# Designing a minibinder for sedoheptulose 7-phosphate cyclase

This site on *Pseudomonas* sedoheptulose 7-phosphate cyclase poses a mixed chemical problem. Helices bearing both positive and negative charges lie beside strands with exposed hydrophobic side chains and backbone groups. A 67-residue minibinder has to cover the greasy surface while finding partners for the polar groups it takes away from water.

Target sequence: MNKPLHMQPGHSEERVAYGFELKARKNDQTLSYVICPELFVCGRPRTIVDEALKAFKRVFLVVDKNIGAEKILLVQEYFSGRTSCDAIFQIEGGEHVKNFDEALRILNWLDKGGFVRRSDVVVLVGGGSLLDMGSFASSIYRRGVDHVRVPTTLLGLVDAGIGVKSAINFNGNKNRIGSYQRPTLSIIDPCLIDMQDLDQIKNGLCEIIKAAIIGSRELFDEVHRNMHALLEPGFYSTEAGITIIGRSIDVLLREIAADPNEQALRRSMDFGHILSPLLEAKSGYRMPHGLAVIKEVVFCCRYSVRQGYLMTEDMARIEALLMALGIPYEEPLFDDRNFMQEAVTQAGKHRQGMLHLPIPYSLGIPFFVDQADSLLESLC

Starting binder: MKELREYVEEFLDAADRVGRDLGVVDLYFEMQDLIVELVQDPSEATLERVEREVEEVAERAERRARQ

Predicted structure:
Amino acid sequence: MNKPLHMQPGHSEERVAYGFELKARKNDQTLSYVICPELFVCGRPRTIVDEALKAFKRVFLVVDKNIGAEKILLVQEYFSGRTSCDAIFQIEGGEHVKNFDEALRILNWLDKGGFVRRSDVVVLVGGGSLLDMGSFASSIYRRGVDHVRVPTTLLGLVDAGIGVKSAINFNGNKNRIGSYQRPTLSIIDPCLIDMQDLDQIKNGLCEIIKAAIIGSRELFDEVHRNMHALLEPGFYSTEAGITIIGRSIDVLLREIAADPNEQALRRSMDFGHILSPLLEAKSGYRMPHGLAVIKEVVFCCRYSVRQGYLMTEDMARIEALLMALGIPYEEPLFDDRNFMQEAVTQAGKHRQGMLHLPIPYSLGIPFFVDQADSLLESLC
Amino acid sequence: MKELREYVEEFLDAADRVGRDLGVVDLYFEMQDLIVELVQDPSEATLERVEREVEEVAERAERRARQ
């Protein structure tokens, strides 16, 4: 069913691209990514990327100004050396670009540039906001055109960089308008990711740790083993960093391949995202998203320990990891009966009155709490 | 008689060997899916089926790794 592209022995010594070909059950759609260290920063040629792009005659490059002029030039020169890349659109990335006005600017630029559907490709280089907005624009131009995602942030990678989702904000609501369109390829150069500040890296790590706890003990063990190095400069270009990135992507793509339009009610990647939306809202959205997620994750893990599922030694490993990263994870609101009742009620609105809360039975193995009664009774 | 947790740990150990030691990621996730089915809806029939299928997937992974 699923066939890894470059999950062969030897990838560690060659800094070999990781690839994963996923076929959705409903459609024969392929989701592909490659990890190519030093691809853009050092201009290193990679036949895997060249083969993926050989079908396209022109690249229309959308790039986040925030990566800096030197890196923009390197990315532009890389594509110009392999395919015609005479069109570049520079934009200052951030949440403020996730709107129709910015999407329209891209659409006008594609149209004026004479973009030819199926012959040309949009390459998006940036963080999650640019990837979401640019993917959305690509999805509606001529009812969908080919695009490539090049994430420049760790959070952008584990959110917008590899999935099929795209979005813009509307009427003050995040991600209210969006579409599902798979990229032709996601290209990950860890050198681009290593340039992020520590808070941005911690936000991405919160999602990686969430995915590890609920989806892969192997990933959790690798993250935990490296817990004192996760924030060090250059870490994500090391073999351990590349392994963590690749395994994180594999966990997320497994969920996407099984249910690409998120139609199932029991989704393990909802872990940390069921109760935390109310927590974010109560903070006036001043609490970073990754922090809100991790606070729910810890609550769910502690609940699982009380149910006799998750072992106390595994809970201790989770806490040690979060402490090593300096991530505060205690949240008194999860002990507040009124808050929890409201959170459960809000979560049930989109789940036909059922909770479907993932908790770890063991590291990497989800168990779904369908009824809120046992969860709310535990607060007594 | 073994508890469900002991079976789950044995199956997880087998899956981790496939993913980490053999590098056969798609079969690793197949084994994970079988374990999830077991923990969500445990029964003697499910356990017997999952035990057999986990072993079969592990054997397929060993063969693929030698190629």

All structures and effects described here are computed rather than measured, and real binding may differ.

At the start, binder helix 1 sets E9, D13 and D16 around target R217, while helix 2 runs from target D250 to the strand at I365–F368. Each round mutates the template, meaning the best design so far, and is judged against it.

## Round 1: L12Y, D26L and Y28R

The L12Y, D26L, Y28R variant is predicted to bind less tightly than the template. On helix 1, position 12 keeps target I365 but exchanges R217 for P366. On helix 2, L26 gains contact with target R25 and A258, and position 28 trades its hydrogen bond to target S216 for one to the G364 backbone.

The binder sits differently, with its R28 against target R254. Repulsion there may contribute, though the three mutations cannot be separated. None is kept.

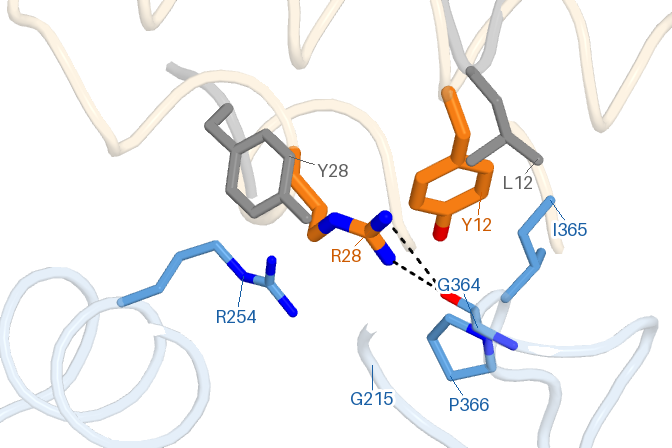
Y28R and L12Y near target R254, G364, I365 and P366, with the old binder laid onto the new pose (old side chains gray, new ones orange, target residues blue). These views use one predicted model apiece and draw its polar contacts as dashes; the text follows the consensus of the predictions, so the two can differ.

## Round 2: D26E

In this model, D26E appears to leave the binder worse at binding the target. Neither acid makes a lasting target contact from this helix 2 position. Binder Y28 loses its hydrogen bond to target S216, but the contacts offer no clear explanation. D26 stays.

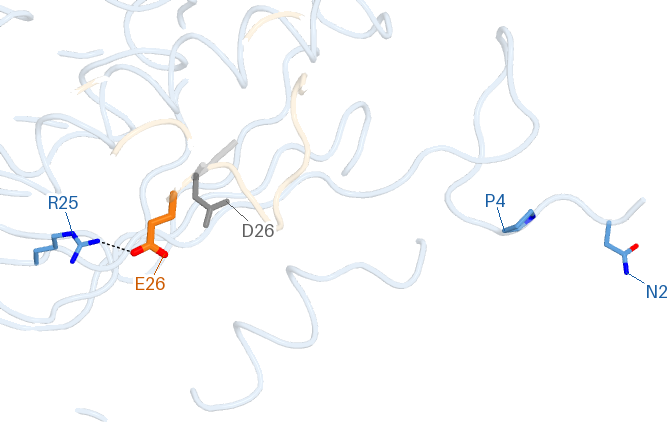
D26E with target N2, P4 and R25.

## Round 3: R20K, Y28R and Q40N

If R20K, Y28R and Q40N are made, the binder is expected to bind far worse. On helix 1, K20 loses arginine's contact with target E218, which pairs with binder R28 instead. On helix 2, the shorter N40 still hydrogen-bonds to the target backbone but no longer rests against R266 or F368.

The binder shifts, and its D13 and D16 lose their salt bridges to target R217, so the damage probably extends beyond the mutated sites. The template stands.

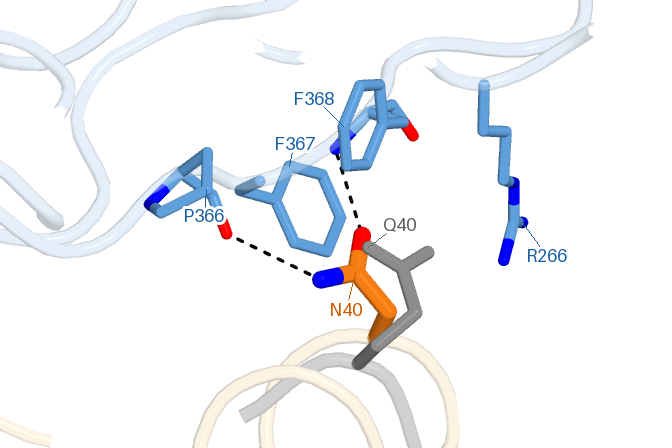
Q40N with target R266, P366, F367 and F368.

## Round 4: V8L, R20K and D26S

There is reason to expect that V8L, R20K and D26S together make binding much weaker. On helix 1, L8 touches target Y361 as valine did, and position 26 remains without a steady partner. K20 again lets go of target E218 as the binder shifts, and the same two salt bridges break, along with binder Y28's hydrogen bond.

R20K is the shared suspect, since lysine lacks arginine's broad, flat guanidinium group, but it is not tested alone. All three mutations are dropped.

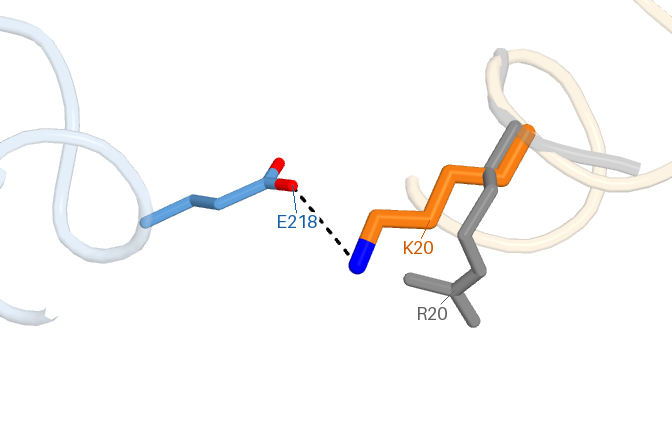
R20K with target E218, the old binder laid onto the new pose.

## Round 5: V36I

Should V36I be adopted, the model predicts that the target will be held more tightly. This helix 2 valine lies against target I365 and P366, whereas isoleucine contacts only P366. Its extra carbon may fill the hydrophobic space better, though the contacts do not show why it helps. Binder Y28's hydrogen bond to target S216 disappears here too, so that loss need not be costly. V36I joins the template.

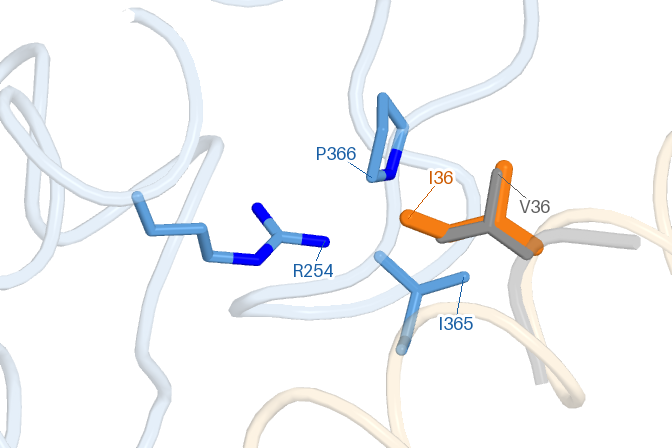
V36I with target R254, I365 and P366.

## Round 6: R5E

Calculations indicate that R5E strongly disfavors complex formation. On helix 1, R5 hydrogen-bonds to the backbone of target G308 and Y309 and leans on M311. With glutamate, the binder can no longer be placed reliably. Arginine can donate hydrogen bonds to backbone carbonyls, while the shorter, negative glutamate cannot, which plausibly removes an anchor. R5 is retained.

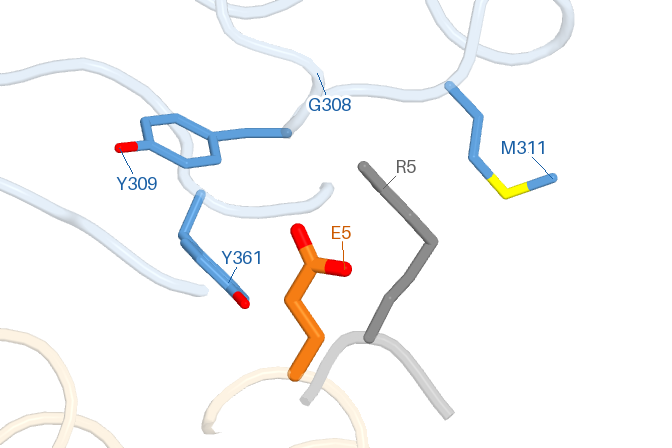
R5E with target G308, Y309, M311 and Y361.

## Round 7: G19Y

The G19Y variant is predicted to bind far less tightly than the template. The helix 1 glycine only grazes target E218, and with tyrosine the model finds no trustworthy arrangement of the complex. The ring may be hard to accommodate in this particular template, but there are no dependable contacts to confirm that. The template is unchanged.

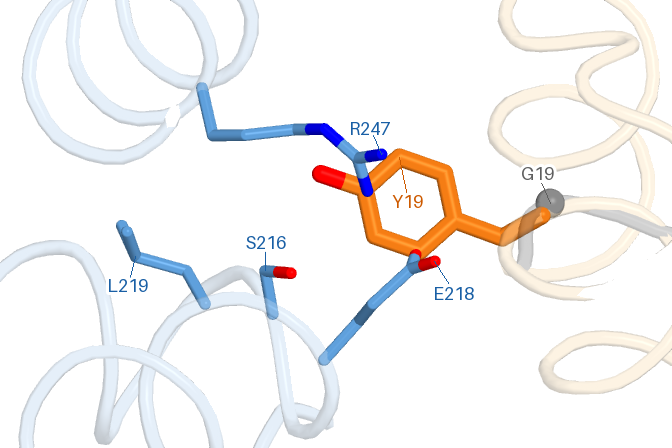
G19Y near target S216, E218, L219 and R247, with the variant laid onto the earlier design's pose.

## Round 8: V25P

As modelled, V25P leaves the binder much worse at binding. In the current template, V25 on helix 2 touches target H6, while the proline variant has no well-defined position on the target. Proline lacks the backbone NH used in helical hydrogen bonding, so it may distort the helix. V25 stays.

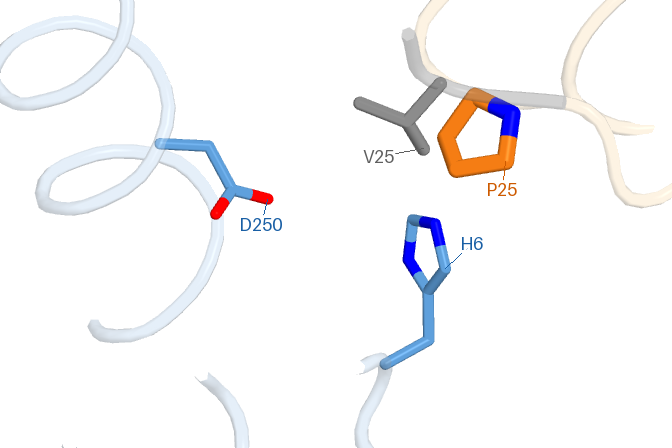
V25P near target H6 and D250, with the variant laid onto the earlier design's pose.

## Round 9: Q40Y

If Q40Y is made, predicted binding becomes far worse. Binder Q40 fits against target R266, F367 and F368 and hydrogen-bonds to the F368 backbone. Tyrosine preserves that bond but packs against F367 alone.

The binder shifts: its V39 moves from target I365 to F367, and its Q32 loses a hydrogen bond to target R254. The rigid ring seems to fit poorly where glutamine can flex, and it is not kept.

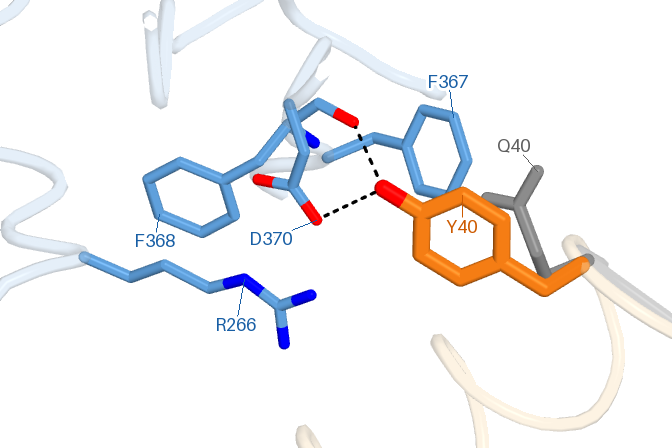
Q40Y with target R266, F367, F368 and D370, the old binder laid onto the new pose.

## Round 10: L12Q, G19Y and Q32N

Together, L12Q, G19Y and Q32N can be expected to strengthen binding. Binder Q12 keeps leucine's packing against target R217 and I365 and adds hydrogen bonds to S362 and the L363 backbone. Binder Y19, reaching much farther than glycine, lies against target E218 and R247 and hydrogen-bonds to D250. On helix 2, N32 gives up glutamine's hydrogen bonds to target G215, G364 and R254 and rests on I365.

Binder R20 also gains a salt bridge to target E218, and Y28 regains its bond to target S216. Since G19Y alone fares so badly, its value evidently depends on one or both companions, which perhaps let the helices settle around the ring. All three enter the template.

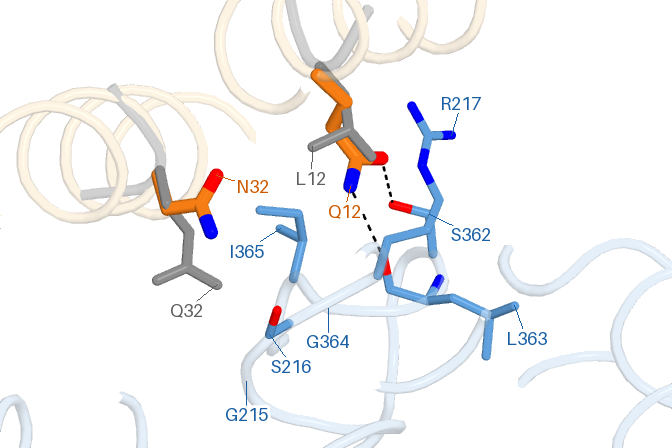
L12Q and Q32N with target G215, R217, S362, L363, G364 and I365.

## Round 11: D13E, R20S and F29D

Should D13E, R20S and F29D be adopted, the computed hold on the target is much weaker. On helix 1, E13 loses aspartate's salt bridge to target R217, and S20 offers target E218 a hydrogen bond in place of a salt bridge. On helix 2, D29 pairs with target R254 but gives up phenylalanine's packing against D250 and V251.

Binder Y19, V25 and Y28 also lose contacts. The new ion pair apparently cannot repay these combined losses, and the template stands.

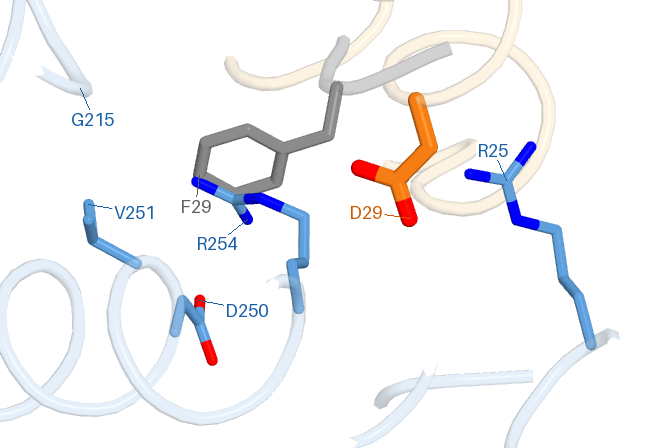
F29D with target D250, V251 and R254.

## Round 12: Q40W

The calculations suggest that Q40W disfavors complex formation. Tryptophan still packs against target F367 and F368, but it loses R266 and moves the backbone hydrogen bond from F368 to P366. Binder R5 also loses its bond to target Y309. A larger aromatic surface seems a poor exchange for glutamine's fit, so Q40 stays.

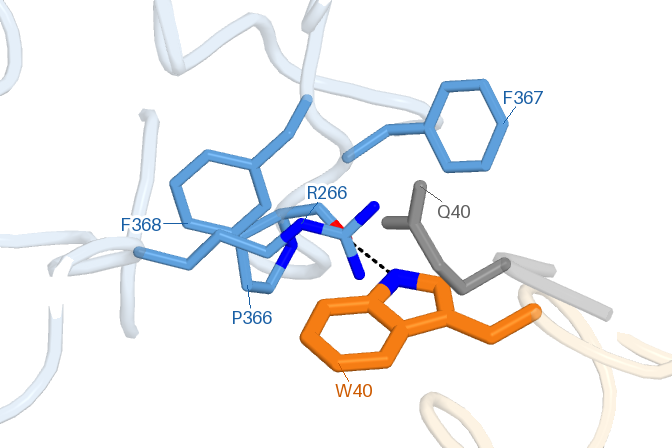
Q40W with target R266, P366, F367 and F368.

## Round 13: I36V

The I36V variant is predicted to bind about as tightly as the template. Binder I36 now touches target I365 and P366, and valine keeps only P366. The advantage isoleucine shows in round 5 may therefore depend on the surrounding sequence. The template keeps I36.

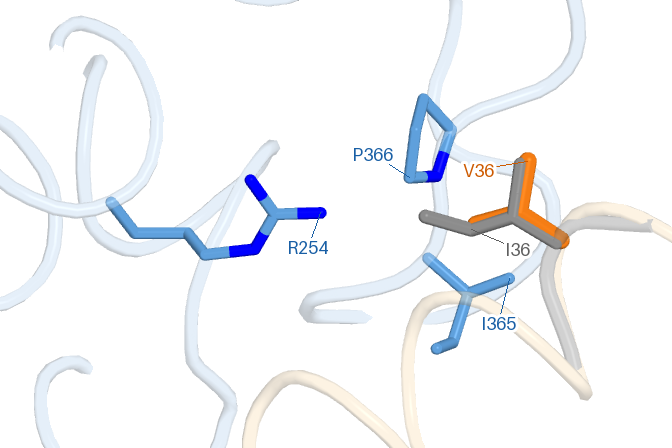
I36V with target R254, I365 and P366.

## Round 14: F29N

In this model, F29N leaves binding little better or worse. Asparagine retains contact with target R254 but loses D250 and V251. Binder N32 and I36 slip off target I365 and Y28 loses its hydrogen bond, while Y19 gains packing against target D250, perhaps compensating. An aromatic ring at position 29 thus appears dispensable, but with no gain, F29 stays.

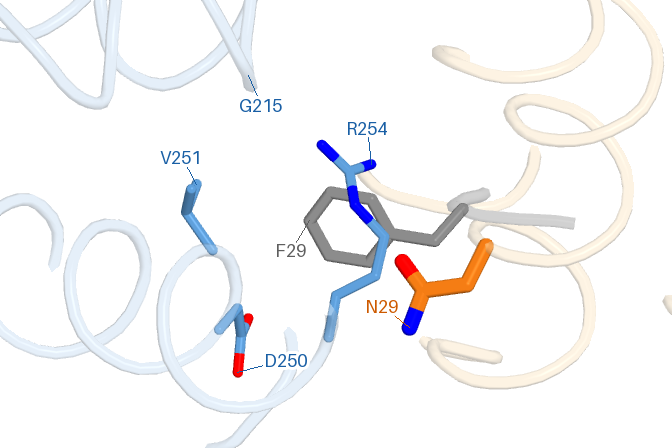
F29N with target G215, D250, V251 and R254.

## Round 15: Q12L, Y19G and Y28E

If Q12L, Y19G and Y28E are made, the binder is expected to bind worse. Binder L12 keeps its packing but cannot hydrogen-bond to target S362 and L363, and G19 loses all of tyrosine's contacts. Binder E28 exchanges target S216 for a salt bridge with R247, at the price of lying near the negative E218. Binder R20's salt bridge also breaks.

This fits a useful role for Q12 and Y19, although Y28E may share the blame. None is kept.

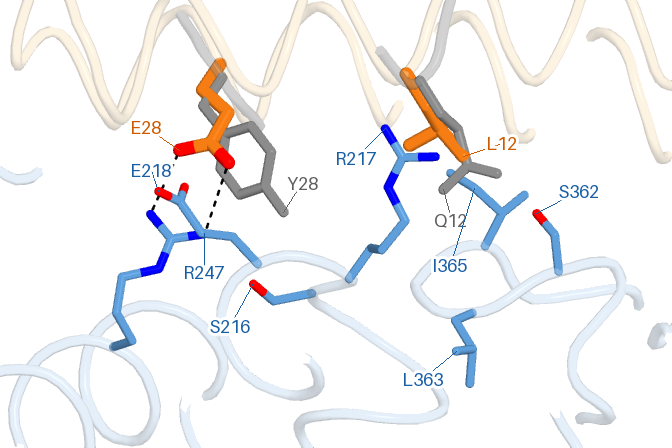
Q12L and Y28E with target S216, E218, R247, S362 and L363.

## The final design: L12Q, G19Y, Q32N and V36I

The best design overall is the template from round 10. It is predicted to bind far better than the starting binder, and its interface is modelled with confidence.

Final binder: MKELREYVEEFQDAADRVYRDLGVVDLYFEMNDLIIELVQDPSEATLERVEREVEEVAERAERRARQ

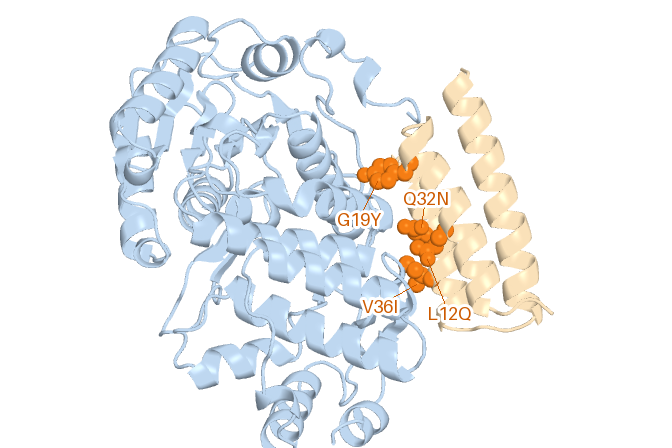
The whole final complex, with the target pale blue, the binder pale orange and the side chains that differ from the start as orange spheres.

## What this target wants from a binder

On binder helix 1, the predictions favor a largely polar face: arginine at 5 for the target backbone at G308 and Y309, acids at 9, 13 and 16 around target R217, and arginine at 20 beside target E218. They favor glutamine at 12, tyrosine at 19 and, on the other helix, asparagine at 32 as a set.

On helix 2, the favored design places aliphatic side chains at 35, 36 and 39 over target Y361, I365 and P366, aspartate at 33 against target R254, and glutamine at 40 against target R266, F367 and F368. In that design, position 29 tolerates asparagine and position 36 tolerates valine.

The predictions argue against an acid at binder position 5, proline at 25, glutamate at 26, large aromatics at 40, and tyrosine at 19 on its own. Replacing binder R20 or Y28 also looks risky, although that evidence comes only from combined mutations.